This is the target, a fungal SET domain-containing protein: MAPPQLPKNWPPHLPYITSPAYSKQLTPSQRAALRRQRPEDPDIPAAQTPTISPLVKITPITEATHPACGQSGLFTTRALKPGAFVLLYLGTVHGERPPVGEGGRDEADESDYDLWLDRDEGVAVDAARGGNEARFVNDYRGVAARPNAEFREVWSRRFGERCMGVFVLPAPGRGQPGKGGVGKGQEILVSYGKGFWNARSRAEG
And this is the starting binder, a 78-residue minibinder built from helices: SLFRYIFRLMRNQFELVKEKSGSSEIDLESPEFKELIERFAKIMKEAEFTEEDFDKLAKKLSDEEPKLYKALKEEVFS

Here is the predicted structure of the unmutated complex.
């Protein structure tokens, strides 16, 4: 079996993950929950989840007013229609964090790349120590007036389990600003607070 | 977390401005540093930072750059 190729501009010391990885702390019940297909999850054909996505490219950001200048963003290689599936968000699937202990848990141990996959079962996916191109998606704040994409849970036919996916936002309603979609060569931008890291969601629930 | 992500971006930007200016210090009277503070304060407001979340993430900043910490906190929460 040939070794996997890396996306262009992939960081030299960061593992590129081609399938979900699993933390040792993930319980059998948590893994079983991810392997039950839910009717609400979009069903993504294996052909739409190639290892290296043809729809995106990792690009260094050189625009001085961009909050991520000096780092990278994820850009399209072609125009993407409203509602289109883009790629999976791969990383290490993990359960609950260890309790607070001596040097074991503090703010320094939290990840910038950690997305809830099943909040009720306590399962998340973390791309801090390895992932795929989706880890380079930036938040829209300071870049554009609104996001053009979102994270959604999907059923991955390639892996036979629930994964996180990136989707272009649906078309705006009639009379609303914008046409929707993401143009060729444009940055994919999400609202990271929506759905996973939004403290407002926890307060409301 | 979104808040840690935003703080990381902010710290990177301050380091880039210091490198371009050739200074080892942050000059709060500099237009470039003032603009960065205003830009990131707007981002933090849009992300709905609370003072509690801000202070948790800014502990190292308050120790290392107390004037920057004060200026940023005032801009975000005033």
């Amino acid at each position: 079996m040939a070794p996997p190729q890396l996306p262009k501009n992939w960081p030299p010391h960061l593992p590129y993950i081609t399938s979900p990885a699993y933390s040792k702390q993930l319980t059998p019940s948590q893994r079983a929950a991810l392997r039950r297909q839910r009717p609400e999850d979009p069903d993504i054909p294996a052909a739409q989840t190639p290892t290296i996505s043809p729809l995106v490219k990792i690009t260094p950001i050189t625009e001085a007013t961009h909050p991520a200048c000096g780092q990278s963003g994820l850009f399209t290689t072609r125009a993407l229609k409203p509602g289109a599936f883009v790629l999976l968000y791969l990383g290490t699937v993990h359960g609950e964090r260890p309790p607070v202990g001596e040097g074991g848990r503090d703010e320094a141990d939290e990840s910038d790349y950690d997305l809830w996959l099943d909040r009720d079962e306590g399962v998340a996916v973390d791309a801090a120590r390895g992932g795929n191109e989706a880890r380079f998606v930036n938040d829209y704040r300071g870049v554009a007036a609104r996001p053009n994409a979102e994270f959604r849970e999907v059923w991955s036919r390639r892996f036979g389990e629930r994964c996180m996916g990136v989707f272009v936002l649906p078309a705006p309603g009639r009379g609303q600003p914008g046409k929707g979609g993401v143009g060729k060569g444009q940055e994919i931008l999400v609202s990271y607070g929506k759905g996973f890291w939004n403290a407002r969601s926890r307060a409301e629930g | 977390s979104l808040f840690r992500y935003i703080f990381r971006l902010m710290r990177n930007q301050f380091e880039l401005v210091k490198e371009k200016s050739g200074s080892s210090e942050i000059d709060l009277e500099s237009p470039e540093f003032k603009e960065l503070i205003e830009r990131f304060a707007k981002i933090m407001k849009e992300a709905e930072f609370t003072e509690e979340d801000f202070d948790k993430l800014a502990k190292k900043l308050s120790d290392e750059e107390p004037k920057l910490y004060k200026a940023l906190k005032e801009e975000v929460f005033s």

SET domains are best known for transferring methyl groups to lysine side chains. The site of interest here is made mostly of loops. One stretch, A64 to C69, offers the nonpolar surface of P67 and A68 and leads into a short strand with G70 and Q71. Beside it is an acidic patch with E107, E110 and D112. Further along come N138, D139, Y140 and the basic R141, and then Y192, K194 and F196.

The binder meets this surface mainly with its first two helices. On helix 1, L2 sits against Y192, Y5 reaches N138 and D139, R4 and R8 face the acidic patch, L9 covers P67 and A68, and Q13 hydrogen-bonds to the backbone of the 66–69 loop. On helix 2, R39 lies against T65, F40 against P67, I43 against P67, R141 and G142, and E46 against R141. Every structure here is a model, and every change in binding is a computed prediction that nobody has measured.

What happens if the binder's first turn and a helix 2 contact change together, with S1G, L2V and R39Y? The predicted effect is strongly negative, and the working design stays as it is. Before the change, S1 pairs backbone to backbone with the target's S111, L2 rests on Y192 and R39 lies against T65. Afterward the model cannot place any of the three with confidence. Valine is smaller than leucine, so it may cover Y192 less well, but three mutations arrive at once and none can be singled out.

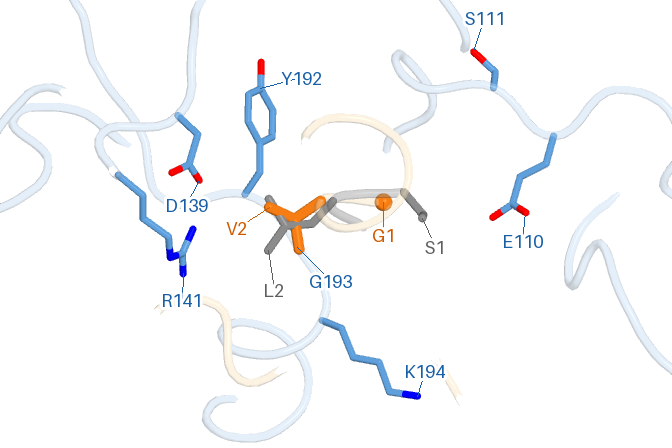
Close-up of L2V and S1G, with the old side chains in gray, the new ones in orange and target residues, including S111, D139, R141 and Y192, in blue. Throughout, dashed lines are the polar contacts of just the one model drawn; the text follows the consensus of the predictions, so the two can differ.

Can mutations that never touch the target matter, as with V17L on helix 1 and E51K on helix 3? This pair is predicted to bind better, and both mutations are carried forward. Neither residue has a steady target contact before or after. The differences appear elsewhere: Y5 now also rests on Y192, N12 hydrogen-bonds to Q71 and L16 sits against C69, while R4 loses its salt bridge with D112 and Q13 no longer lies against P67. The gains may outweigh the losses, though the contacts don't show how these two mutations would cause them.

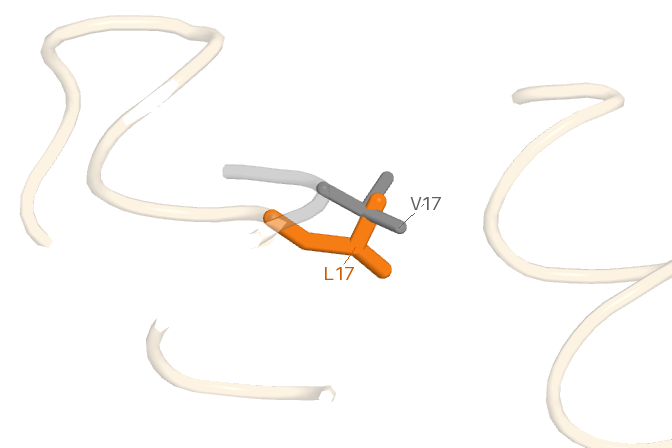
Close-up of V17L; no target residue is close enough to be drawn.

How much rests on the polar and aromatic side chains at the interface, if Y5A, Q13N and E46K are made together? The round is expected to hurt binding badly, so none of the three is kept. In the working design, Y5 hydrogen-bonds to N138 and to the backbone of D139 and lies against D139, Y192 and F196. Q13 bonds to the backbone of H66 and P67, and E46 bonds to Y140 and sits on R141. After the change, no reliable placement remains for any of them. A likely contributor is E46K, which swaps an acid for a base beside the basic R141, but the round doesn't separate it from the other two.

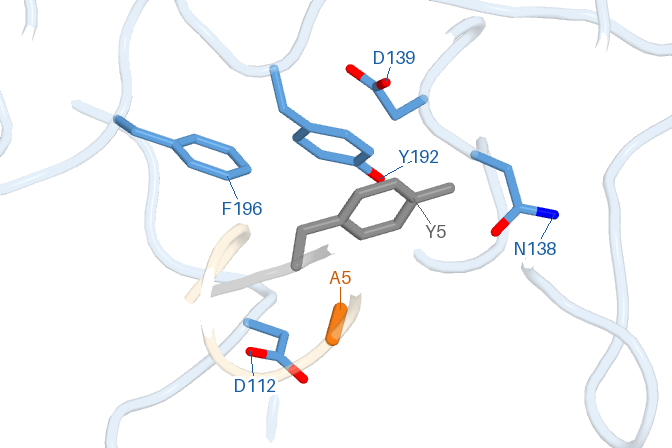
Close-up of Y5A, with target residues D112, N138, D139, Y192 and F196 drawn.

What do M10L on helix 1, L57N on helix 3 and A71I on helix 4 do as a group? They are predicted to boost binding, and all three join the working design. None of these positions has a steady contact with the target, before or after, and no other contact is seen to change. The interface therefore offers no explanation. An effect on the binder's own fold is possible, but nothing here shows it.

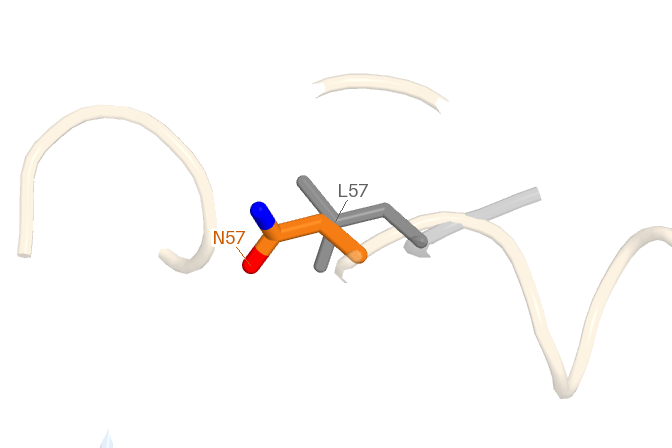
Close-up of L57N; no target residue is close enough to be drawn.

What if E46 loses its acid and its neighbor grows, through E46A and A47V? This is predicted to diminish binding by a large margin, and the working design is unchanged. E46 rests on R141 beforehand, while A47 only grazes it. Afterward A46 has no steady contact and V47 takes over against R141. R4 gains a salt bridge with E110, and Y5 no longer lies against N138. The likely problem is that a nonpolar valine can touch R141 but cannot answer its positive charge as glutamate can.

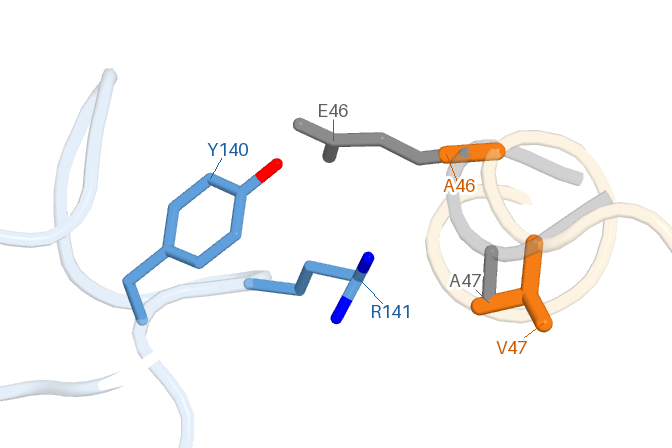
Close-up of A47V and E46A, with target residues Y140 and R141 drawn.

Does E15K on helix 1, paired with I26V in the loop that follows, change anything at a distance? The pair is predicted to bind worse, and it is dropped. Neither position contacts the target in either version. What disappears is N12's hydrogen bond to Q71 and L16's contact with C69, both from the same helix as E15. Those losses fit the prediction, but the contacts don't reveal which mutation lies behind them.

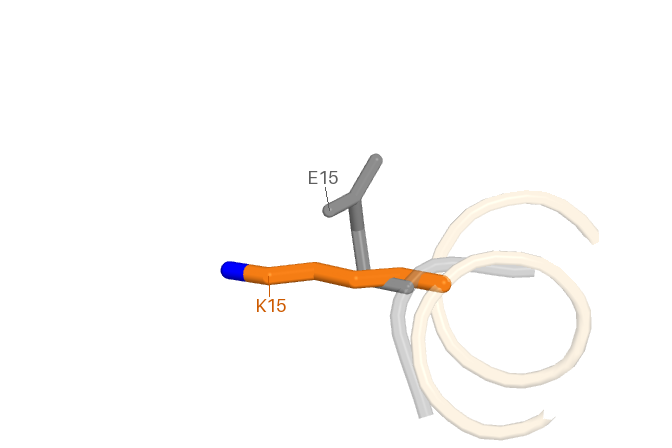
Close-up of E15K; no target residue is close enough to be drawn.

What about helix 4, where Y69F removes a hydroxyl and E75K reverses a charge? The predicted effect is close to nil, so the working design keeps its original residues. Both positions are away from the target before and after. The one new contact is a hydrogen bond from the backbone of E48 to K194, and it brings no visible benefit. That is what one might expect of positions with no part in the interface.

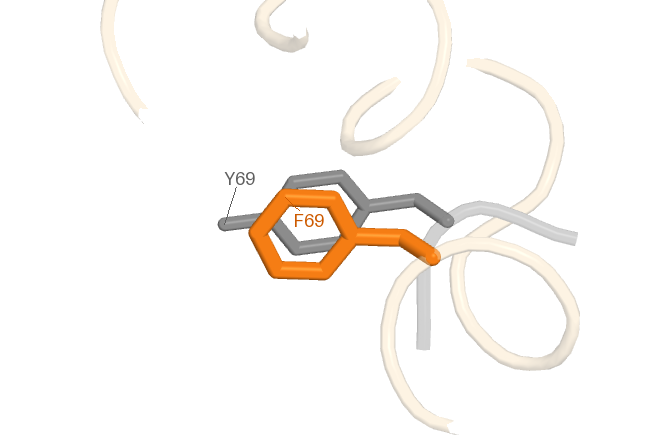
Close-up of Y69F; no target residue is close enough to be drawn.

Is the charge at position 46 enough if the side chain is shorter, as in E46D, made here with R11K and F77L? The round is expected to hurt, and nothing is carried forward. Where E46 sits on R141, D46 only brushes it. R11's slight contact with D112 vanishes with lysine, and F77 is remote from the target throughout. Y5 also shifts, losing its contacts with D139 and its packing against N138 while moving against D112. Aspartate has the right charge but a shorter reach, which may be part of the trouble.

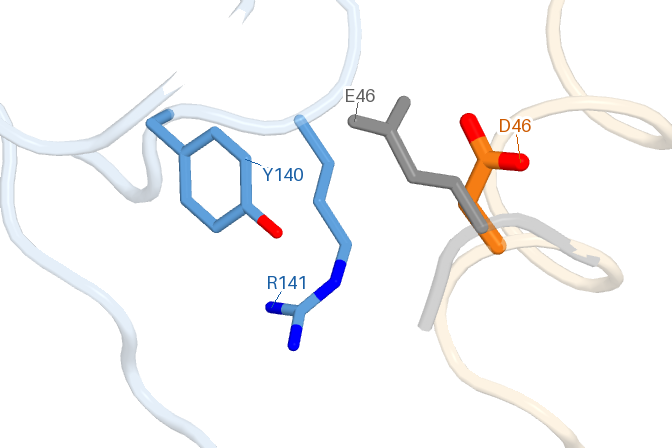
Close-up of E46D, with target residues Y140 and R141 drawn.

Do changes in the size of nonpolar side chains away from the target, A41V on helix 2 and L68V on helix 4, alter the outlook? Binding is predicted to stay about the same, and the working design stands. Neither residue meets the target in either form. L2 picks up a contact with K194, and E48 forms a salt bridge with it. Those additions look favorable on paper, yet they come with no predicted gain.

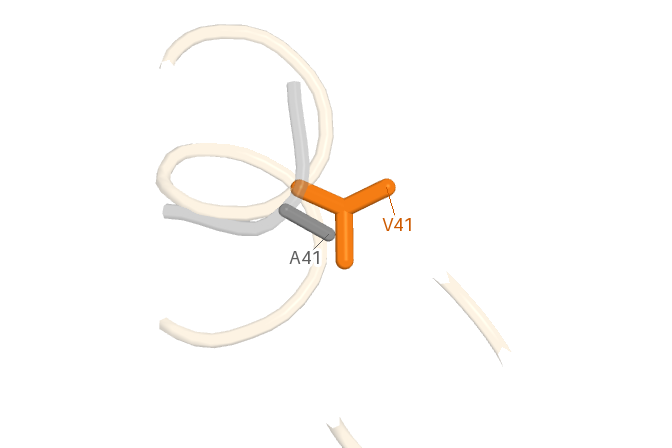
Close-up of A41V; no target residue is close enough to be drawn.

Could a positive charge replace the tyrosine at position 5, with Y5K made alongside L9F and Y69F? The predicted effect is negative, and large, so all three are left out. Y5 bonds to N138 and the backbone of D139 and covers N138, D139 and Y192. K5 turns instead to D112, bonding to its backbone. F9 keeps L9's contacts with P67 and A68 and adds Q71. R4 lets go of E110 and R8 of Y113, while E48, F49 and D53 all gain contacts with K194. Lysine has no aromatic ring to lay against Y192, which probably counts against it, though L9F may contribute too.

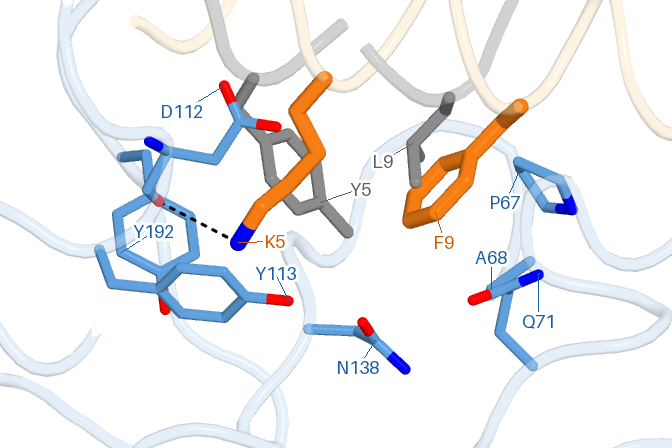
Close-up of Y5K and L9F, with target residues including P67, A68, Q71, D112, N138 and Y192 drawn.

What do S1P at the binder's first residue and F40Y on helix 2 bring? Together they are predicted to bind much worse, and neither is adopted. The contacts alone would not suggest it. S1 only skims S111 and F196, whereas P1 sits firmly against F196. F40 rests on P67, and Y40 does the same while adding a hydrogen bond to that residue's backbone. The reason for the drop stays open, as does the share each mutation has in it.

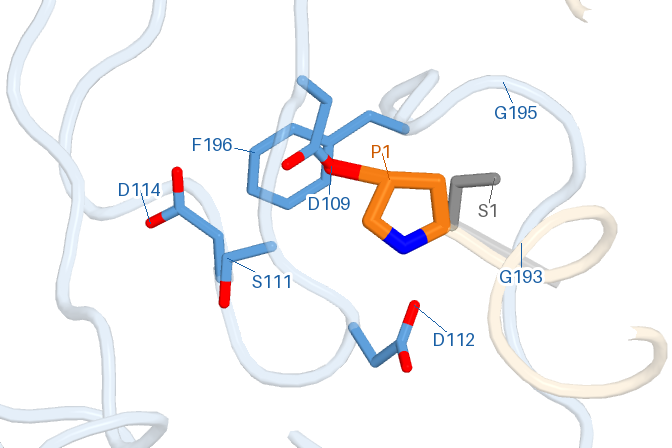
Close-up of S1P, with target residues including S111, D112, G193 and F196 drawn.

Can helix 1 do without a charge at position 4 and a nonpolar side chain at position 9, when R4A and L9Q are combined with K60G? The trio is predicted to diminish binding, and the working design remains. R4 lies against E110, and A4 still touches E110 and D112. Q9 holds on to P67 and A68 and gains a hydrogen bond to Q71. L2 reaches R141, L16 loses C69, and K60 is clear of the target throughout. Alanine offers no positive charge to this acidic patch, a plausible cost, but the other two mutations cloud the picture.

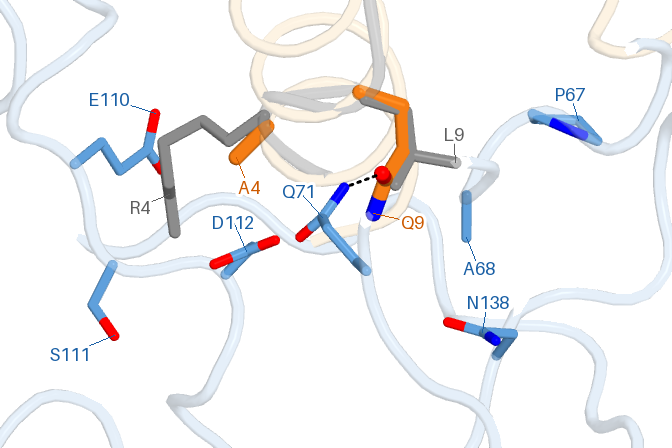
Close-up of L9Q and R4A, with target residues including P67, A68, Q71, E110 and D112 drawn.

How much of Y5's role belongs to its ring alone, if Y5F comes with R4I and K56A? The round is predicted to bind worse, and it is not kept. F5 still covers N138 and D139 and adds D112, but it loses both hydrogen bonds and the contact with Y192. I4 merely grazes D109, E110 and D112, where R4 sits squarely on E110. K56 gives up a faint contact with E107, and L16 again loses C69. Phenylalanine lacks tyrosine's hydroxyl, so the lost hydrogen bonds are a reasonable suspect, alongside the missing charge at position 4.

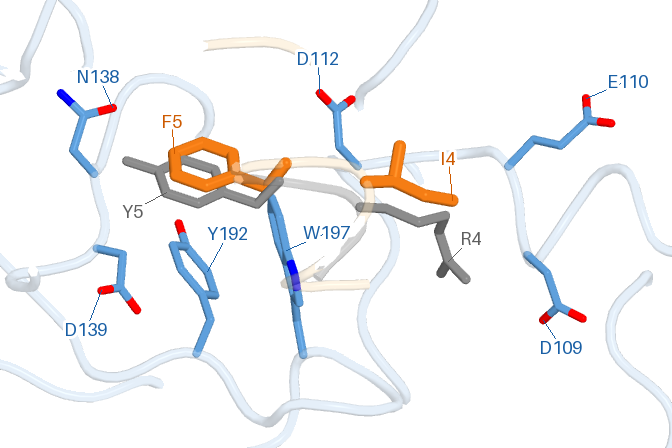
Close-up of Y5F and R4I, with target residues including E110, D112, N138, D139 and Y192 drawn.

Would more nonpolar surface at the start of the binder suit the site, as in S1L with L2I? The pair is expected to hurt binding severely, and the working design is untouched. L1 gains contacts with D112 and W197, and I2 keeps L2's place against D139 and Y192. Farther along the helix, N12 loses its bond to Q71 and L16 its contact with C69. One possible cost is a greasy leucine set beside the charged D112, but the two mutations can't be told apart.

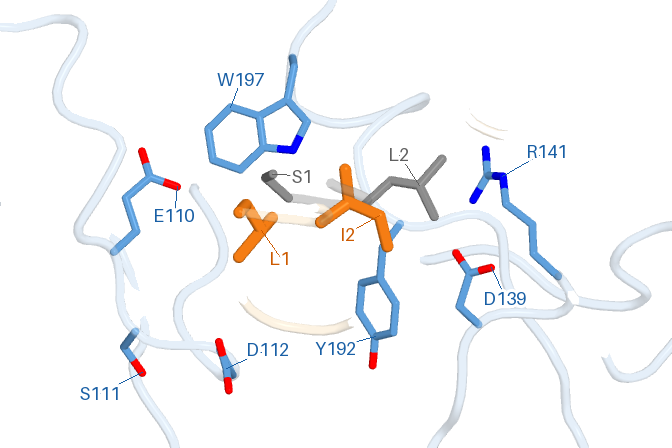
Close-up of S1L and L2I, with target residues including D112, D139, Y192 and W197 drawn.

Can a smaller ring that still forms hydrogen bonds stand in at position 5, with Y5H made together with E46S? The predicted effect is negative, and the working design holds. H5 bonds to D112 and rests on it, giving up N138, D139 and Y192. S46 barely meets Y140 and R141. R8 loses Q71 and Y113 but bonds to the backbone of E110, while F49 and D53 gain contacts with K194. Histidine can hydrogen-bond, but here it does so with a different partner, and serine brings no charge to R141.

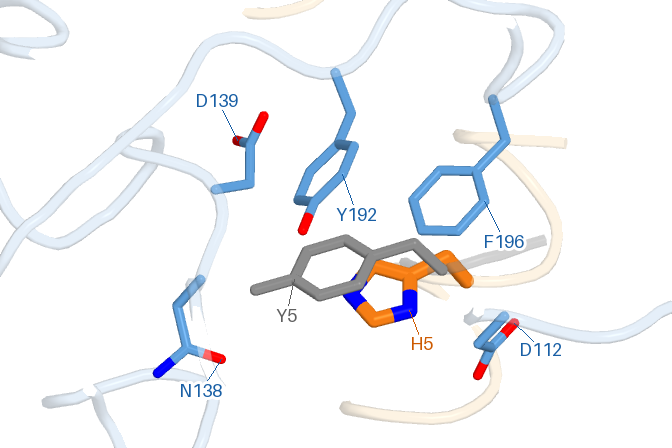
Close-up of Y5H, with target residues D112, N138, D139, Y192 and F196 drawn.

The overall best is therefore the working design carrying V17L, E51K, M10L, L57N and A71I, which is predicted to bind better than the starting design: SLFRYIFRLLRNQFELLKEKSGSSEIDLESPEFKELIERFAKIMKEAEFTKEDFDKNAKKLSDEEPKLYKILKEEVFS

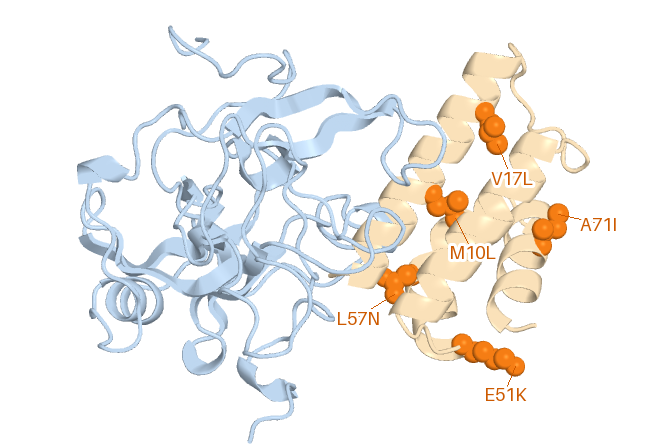
The whole final complex, with the target in pale blue, the binder in pale orange and the side chains that differ from the start as orange spheres.

What does this target want from a binder? The predictions favor a tyrosine at position 5, where the ring covers N138, D139 and Y192 and hydrogen bonds reach N138 and the backbone of D139. Alanine, lysine, phenylalanine and histidine all appear in rounds predicted to be worse, though always in company. Position 46 favors glutamate, an acid long enough to rest on R141. Lysine, alanine, aspartate and serine there all coincide with predicted losses, and a base is the least natural choice.

Position 4 seems to want a positive charge facing E110 and D112, and position 9 a leucine against P67 and A68, although neither was tested alone. At the binder's start, keeping S1 and L2 is the safer course: every round that changes S1 is predicted to be much worse, for reasons the contacts leave unclear, and L2 was changed only alongside it. Q13, R39 and F40 were each changed once, in poor company, so they are best kept without strong claims. R8, N12, L16 and I43 were never mutated, but their contacts are worth protecting, especially N12 with Q71 and L16 with C69, which vanish in several of the weaker rounds.

Two cautions remain. New contacts with K194 recur without any predicted improvement, so a longer list of contacts is not a goal in itself. And both predicted gains come from positions that don't touch the target, which makes such positions worth exploring, even though E15K with I26V shows they aren't automatically safe.